The target is a putative thioredoxin from Entamoeba, or possibly one domain of it. Its site spans helices, a strand and loops, and the binder is an antibody Fv.

Target sequence: MEIKEQQEFLNTISNGRTIVFYHSSSCPSCRSIEPFFDEQVKLCQNEQLQFLKVNITDFPEIAQENNIRSVPTFVSYVNGVSTKRFTGAYRDEVERMISKNIKMLNE

Starting Fv: VH: QVQLVQSGAEVKKPGSSVKVSCKASGGTFTDYFMHWVRQAPGQGLEWIGRILPGDGDTNYNQKFKGRATITADKSTSTAYMELSSLRSEDTAVYYCARGDAGGIDGFHYWGQGTLVTVSS VL: QIQLTQSPSSLSASVGDRVTITCSASSSAGLIYWYQQKPGKAPKAWIYYTDKLYSGVPSRFSGSGSGTDYTLTISSLQPEDFATYYCQQEFRSPLTFGGGTKVEIK

Predicted starting complex, target first:
């Protein structure tokens, strides 16, 4: 889900497990990985794992508060606390982040 | 601006292990993958694997899985690559590399390289 | 894994020549990267996102392509351009490089 308001972001990450894709319109590698990310979201049938997309140009305060200095950046949150983050358009690492969060939900 | 400085050249016997270090300065160490790449004499570039220093998570080229161990020390901003059971075909220059903090993917920063020579 | 095949593996050219290097992927590779390497030196980042020049790279260099077919072009070869050029994909693990194209003095 591409967020439209800062409150959507805050509400979503505050409870449960959330993976956030931070991007910008001027980021070609973000555009390259986005279809893959969207496909992974559709294939993920665990409704307990939440997915957000945040355009850092549209939401500079979110980027500042979460120390997002470059894109694409992927961050996992558990009850509002970031647990892992990485920068770069690495499809395998996106898959691994999703799989790890699913595993933690089943444990 | 990131600088990557590697440990010095090594000469090793077959069957031994080597551990190459890569100290990063400037920029954030924990959020960016550090990659290891090697180049045999007169040959092309070959990706060994990468580590995310923030949590120590690794991903290896299957060719090196079981022989390569990549680690990182956050307190010193240093990554390590250890290659075990060395053979003569492991003779190569070993590089660390990573992306740019400004949102540019790819290997923007490279270490100077570490020559590892495996000879009997 | 995505294999990258560079062509030619080497070429001989004169200063002022137009040079074109190709990189063909075994499957879609997305955005690709190019590196320049001189003997005894580490590779240098040269082109990112298929067609964007890294800072300090001369404007005579250009990149193009999509899907599986990519090119690096030097519009008017200069003495400092004699090097080996590698393409690279980061689209899927393992990350892979082309075999390199050595550009030599004729």
């Amino acid at each position: 889900m591409e967020i439209k308001e800062q409150q959507e972001f805050l509400n979503t990450i505050s409870n449960g497990r959330t993976i956030v894709f931070y991007h910008s319109s001027s980021c070609p590698s973000c555009r390259s990985i986005e279809p893959f990310f969207d496909e992974q979201v559709k294939l993920c049938q665990n409704e307990q794992l939440q997915f957000l997309k945040v355009n850092i140009t549209d939401f500079p305060e979110i980027a500042q508060e979460n120390n997002i200095r470059s894109v694409p950046t992927f961050v996992s949150y558990v009850n509002g606390v970031s647990t892992k983050r990485f920068t770069g358009a690495y499809r395998d690492e996106v898959e691994r982040m999703i799989s790890k969060n699913i595993k933690m939900l089943n444990e | 601006q990131v600088q990557l400085v590697q440990s010095g050249a090594e000469v090793k016997k077959p069957g031994s292990s080597v551990k190459v270090s890569c100290k990063a300065s400037g920029g954030t160490f924990t959020d960016y993958f550090m990659h290891w790449v090697r180049q045999a004499p007169g040959q092309g570039l070959e990706w060994i694997g990468r580590i995310l220093p923030g949590d120590g998570d690794t991903n290896y080229n299957q060719k090196f899985k079981g022989r390569a161990t990549i680690t990182a020390d956050k307190s010193t901003s240093t990554a390590y690559m250890e290659l075990s059971s060395l053979r003569s075909e492991d003779t190569a220059v070993y590089y660390c590399a990573r992306g740019d903090a400004g949102g540019i993917d790819g290997f923007h920063y490279w270490g100077q390289g570490t020559l590892v020579t495996v000879s009997s | 894994q995505i294999q990258l095949t560079q062509s030619p593996s080497s070429l001989s050219a004169s200063v002022g020549d137009r040079v074109t290097i190709t990189c063909s992927a075994s499957s879609s590779a997305g955005l690709i990267y190019w590196y320049q390497q001189k003997p005894g030196k580490a590779p240098k980042a040269w082109i990112y996102y298929t067609d964007k020049l890294y800072s300090g790279v001369p404007s005579r260099f250009s990149g193009s392509g999509s899907g599986t077919d990519y090119t690096l072009t030097i519009s008017s070869l200069q003495p400092e351009d004699f090097a080996t050029y590698y393409c690279q994909q980061e689209f899927r693990s393992p990350l892979t490089f082309g075999g390199g194209t050595k550009v030599e003095i004729k």

The site comprises target P28, S29, S32, R91 to E93 and R96 in helices, K84 to T87 in the strand, and R69 to V71, A89 and Y90 in loops. Numbering is sequential along each chain, and binder residues are marked heavy or light. All structures and binding effects are computed rather than measured. Each mutant is compared with the template, the best design so far.

## Mutant 1: heavy 52, light 49

The model predicts that L to D at heavy position 52 (CDR-H2), with Y to T at light position 49 (CDR-L2), strengthens the interface. Heavy D52 trades packing against target K84 and F86 for a salt bridge to K84. Light T49 still meets target P28 but loses the tyrosine's packing and hydrogen bond with S29. Heavy D31 also exchanges its contacts with target R85 and T87 for a salt bridge to R69. Charge pairing may help, although neither change is isolated. Both carry forward.

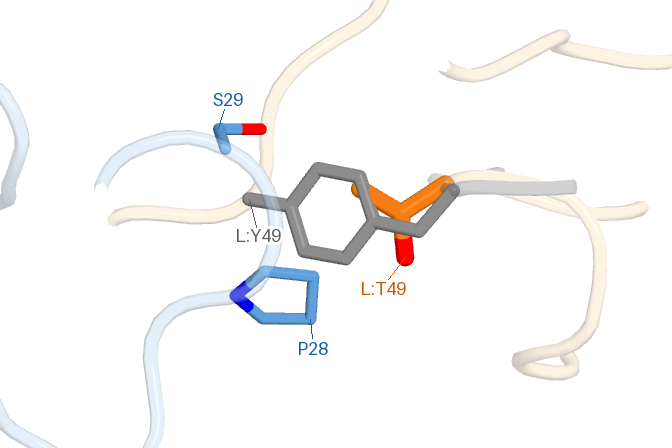
Y to T at light position 49, with the old side chain gray, the new one orange, and target P28 and S29 blue. Here and below, any dashes link polar atoms that lie close in one sampled model; a bond that most other predictions lack is treated as absent in the text.

## Mutant 2: light 49

The predicted consequence of T to K at light position 49 is greatly weakened binding. Threonine rests against target P28, whereas the lysine mutant cannot be placed reliably. A long, charged side chain may suit this proline surface poorly.

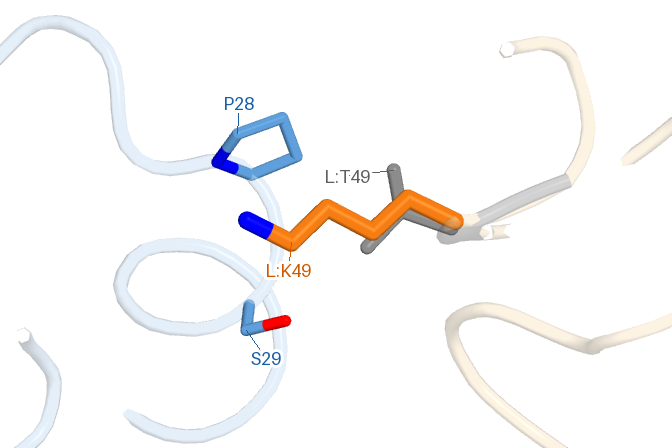
T to K at light position 49, with target P28 and S29.

## Mutant 3: light 49

Applied to the template, T to R at light position 49 strongly disfavors modelled binding. The threonine contact with target P28 gives way to an uncertain binding mode. As with lysine, length or positive charge may be responsible.

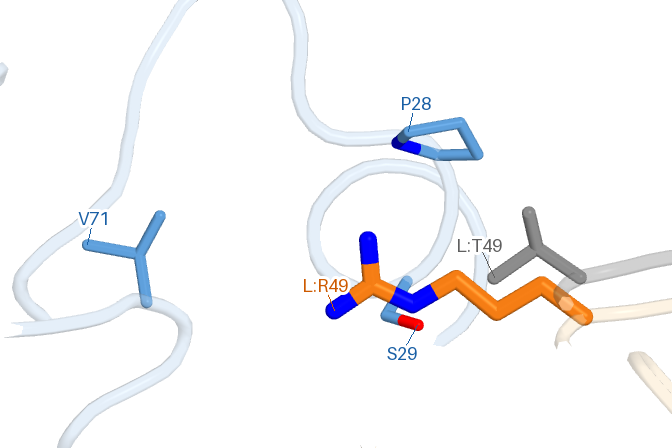
T to R at light position 49, with target P28, S29 and V71.

## Mutant 4: heavy 55

For this binder, D to E at heavy position 55 (CDR-H2) is expected to hinder binding severely. Both residues pack against target K84, but only aspartate forms the salt bridge. The extra methylene probably misplaces the carboxylate, so matching charge alone seems insufficient.

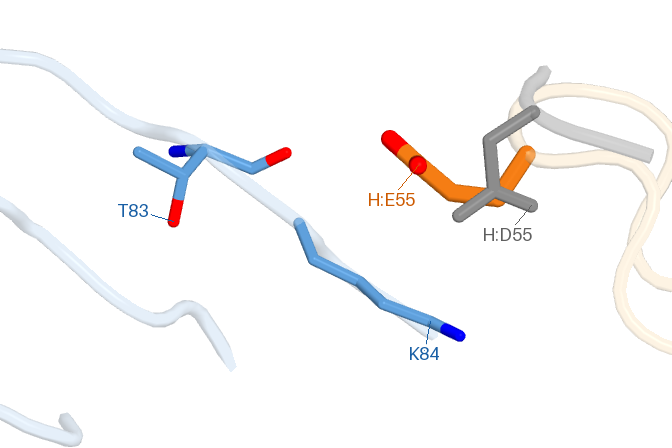
D to E at heavy position 55, with target T83 and K84.

## Mutant 5: heavy 105, light 90

In the model, D to A at heavy position 105 (CDR-H3), with E to V at light position 90 (CDR-L3), weakens the interface. Heavy D105 hydrogen-bonds to target S29, while alanine instead meets target Y90 through packing and a backbone hydrogen bond. Light V90 touches target Y90, as glutamate does.

Elsewhere, heavy R50 loses its target Y90 packing and D92 salt bridge and approaches the like-charged target R96. Light L31 leaves target P28, and light R92 pairs with target E95. The losses plausibly outweigh the gains, but neither change can be singled out.

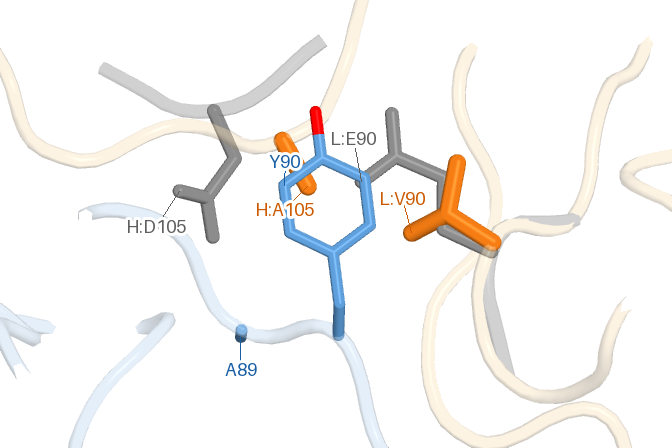
D to A at heavy position 105 and E to V at light position 90, with target A89 and Y90 and the old binder laid onto the new pose.

## Mutant 6: heavy 33

The computed consequence of F to N at heavy position 33 (CDR-H1) is much weaker binding. Phenylalanine lies against target F86, Y90 and E93, and no dependable complex emerges with asparagine. A small polar amide probably cannot replace this aromatic packing.

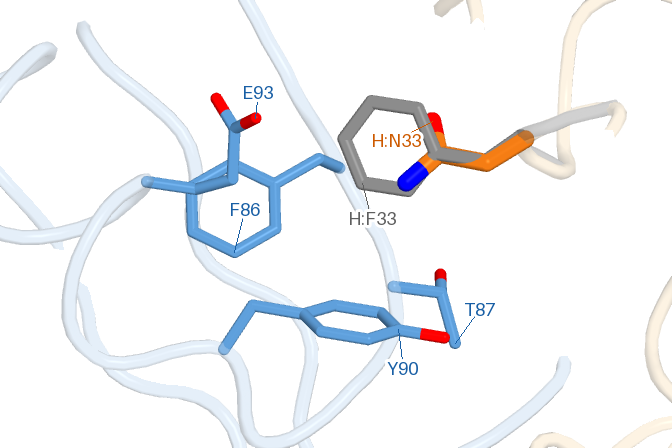
F to N at heavy position 33, overlaid on the template pose, with target F86, T87, Y90 and E93.

## Mutant 7: heavy 33

Applied to the template, F to Y at heavy position 33 is predicted to disfavor binding sharply. The ring that meets target F86, Y90 and E93 is retained, yet the docking becomes uncertain. This suggests little tolerance for an added hydroxyl, which needs room and, if buried, a polar partner.

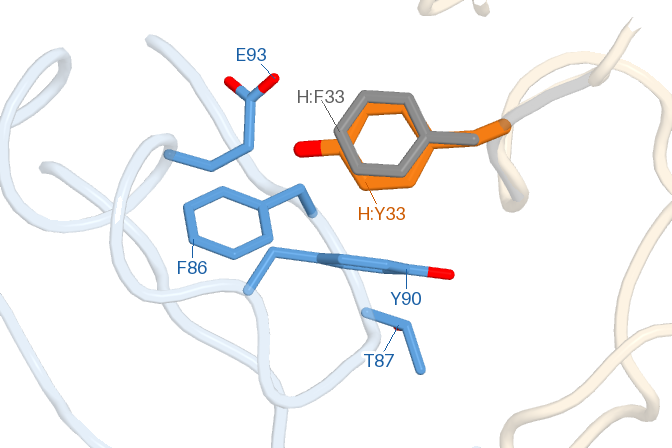
F to Y at heavy position 33, overlaid on the template pose, with target F86, T87, Y90 and E93.

## Mutant 8: heavy 58

For this binder, T to A at heavy position 58 (CDR-H2) helps predicted binding. A backbone hydrogen bond to target R96 gives way to a glancing contact, and light S93 loses its hydrogen bond to target D92. These contacts do not explain the gain. Heavy A58 joins the template.

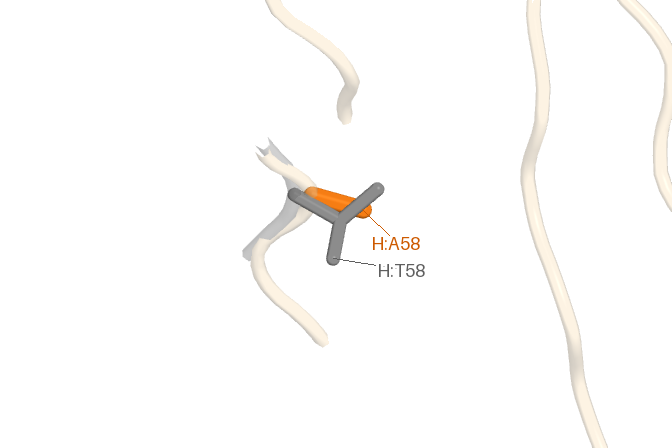
T to A at heavy position 58, with no target residue near enough to draw.

## Mutant 9: heavy 57

The model indicates that D to W at heavy position 57 (CDR-H2) greatly weakens the interface. In this template, aspartate forms salt bridges with target R96 and K100, despite lying near target E93. The mutant has no trustworthy placement, perhaps because of lost charge, added bulk or both.

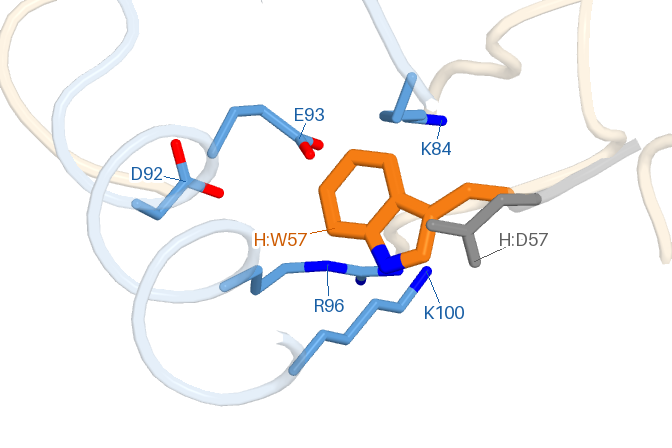
D to W at heavy position 57, overlaid on the template pose, with target K84, D92, E93, R96 and K100.

## Mutant 10: heavy 31 and 50

The expected consequence of D to N at heavy position 31 (CDR-H1), with R to S at heavy position 50 (CDR-H2), is far weaker binding. Heavy D31 only grazes target R69 and T87 here, whereas heavy R50 packs against target Y90 and E93 and forms salt bridges with D92 and E93. The mutant's orientation is uncertain. Losing arginine seems the likelier cause, but the changes are not separated.

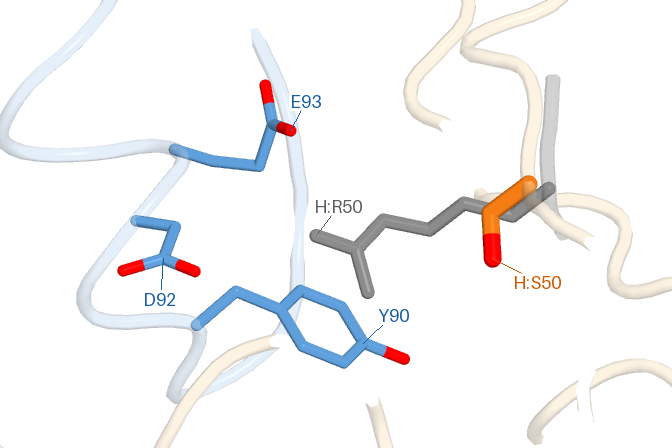
R to S at heavy position 50, with target Y90, D92 and E93.

## Mutant 11: heavy 59, light 90

Applied to the template, N to Q at heavy position 59 (CDR-H2), with E to L at light position 90, disfavors computed binding. Heavy N59 hydrogen-bonds to target D92 and E93, while the longer glutamine leans on target R96. Light E90 packs against target Y90, while leucine merely brushes Y90 and R91. Either loss could contribute.

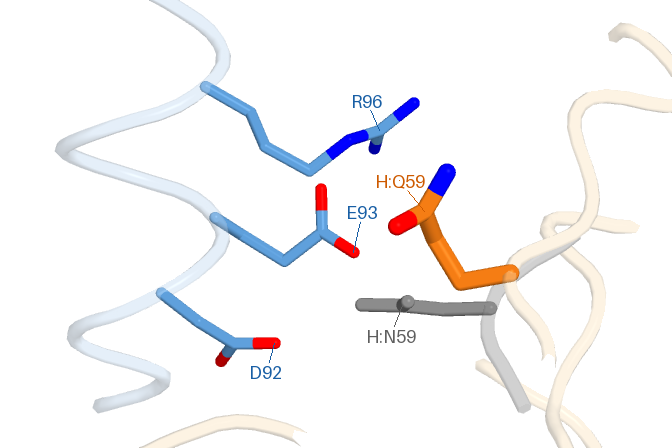
N to Q at heavy position 59, with target D92, E93 and R96.

## Mutant 12: heavy 32

For this binder, Y to L at heavy position 32 (CDR-H1) is predicted to help binding. Leucine keeps the packing against target T87 and gives up the hydrogen bond to target S70. A smaller nonpolar group may fit more easily, though the contacts alone do not account for the gain. Heavy L32 carries forward.

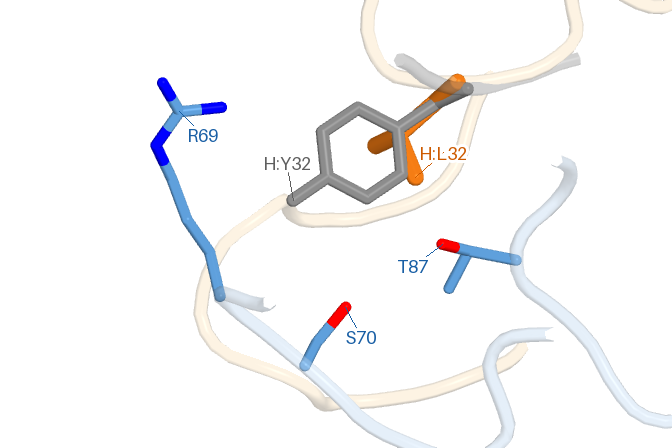
Y to L at heavy position 32, with target R69, S70 and T87.

## Mutant 13: heavy 33 and 107

According to the model, F to Y at heavy position 33, with F to L at heavy position 107 (CDR-H3), severely weakens the interface. Heavy F33 contacts target F86, Y90 and E93, while heavy F107 has no consistent target partner. No reliable arrangement results. Mutant 7 suggests that tyrosine could suffice for this loss, leaving the effect of heavy L107 unknown.

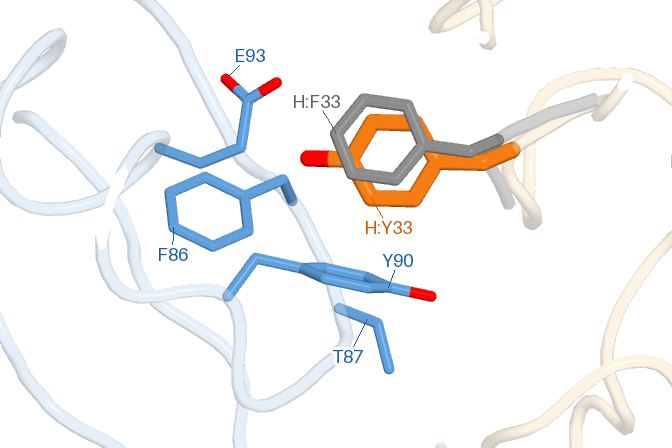
F to Y at heavy position 33, overlaid on the template pose, with target F86, T87, Y90 and E93.

## Mutant 14: heavy 50, light 31

The modelled consequence of R to T at heavy position 50, with L to I at light position 31 (CDR-L1), is greatly weakened binding. In the template, heavy R50 engages target Y90, D92 and E93, and light L31 sits against target P28 and S32. The mutant's geometry is unresolved. Threonine lacks arginine's reach and charge, a plausible cause, although isoleucine's different branching may also matter.

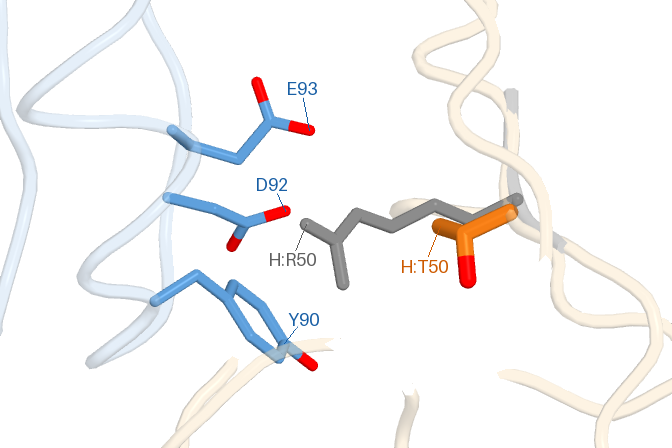
R to T at heavy position 50, overlaid on the template pose, with target Y90, D92 and E93.

## Mutant 15: heavy 57

Applied to the template, D to S at heavy position 57 disfavors predicted binding. Aspartate here forms salt bridges with target K84 and R96, whereas serine scarcely reaches K84. Heavy N59 also loses its hydrogen bond to target E93. Since small and bulky neutral replacements both fare worse, the negative charge probably matters.

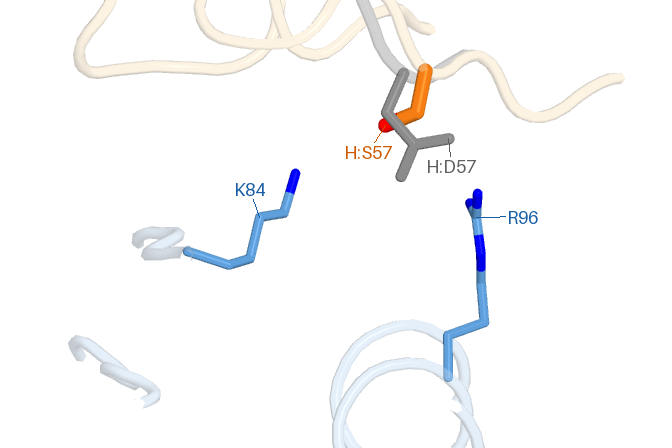
D to S at heavy position 57, with target K84 and R96.

## Final design and target preferences

Mutant 12 ranks highest, combining heavy L32, D52 and A58 with light T49. Its interface is confidently modelled, and its predicted binding is far better than that of the starting Fv.

Final Fv: VH: QVQLVQSGAEVKKPGSSVKVSCKASGGTFTDLFMHWVRQAPGQGLEWIGRIDPGDGDANYNQKFKGRATITADKSTSTAYMELSSLRSEDTAVYYCARGDAGGIDGFHYWGQGTLVTVSS VL: QIQLTQSPSSLSASVGDRVTITCSASSSAGLIYWYQQKPGKAPKAWIYTTDKLYSGVPSRFSGSGSGTDYTLTISSLQPEDFATYYCQQEFRSPLTFGGGTKVEIK

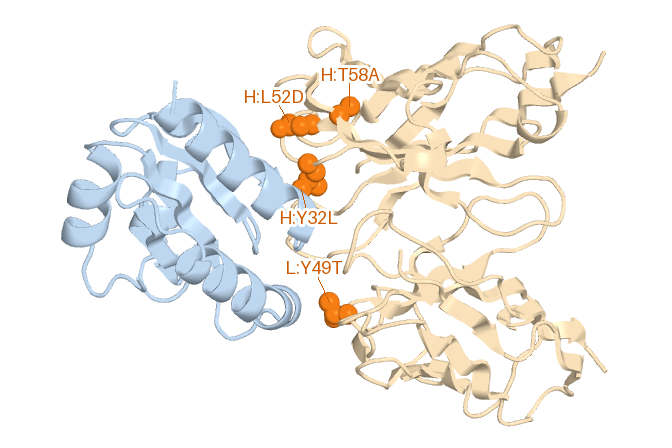
The final complex, with the target pale blue, the binder pale orange and side chains that differ from the start as orange spheres.

The predictions favor close packing around target Y90, flanked by complementary charges. Phenylalanine at heavy position 33 covers target F86 and Y90, while heavy H35 hydrogen-bonds to target Y90 and light E90 and L95 pack against it. Target D92 and E93 appear best served by the long, positive heavy R50 and the short amide of heavy N59. Target K84 favors aspartates at heavy positions 52, 55 and 57, the last also reaching target R96. The preferred design also has leucine at heavy 32, alanine at heavy 58 and a compact threonine at light 49.

The predictions argue against lysine or arginine at light 49, asparagine or tyrosine at heavy 33, a longer acid at heavy 55 and neutral replacements at heavy 57. Support for heavy R50, D52, N59 and D105 and light E90 is less direct, because it comes only from paired changes.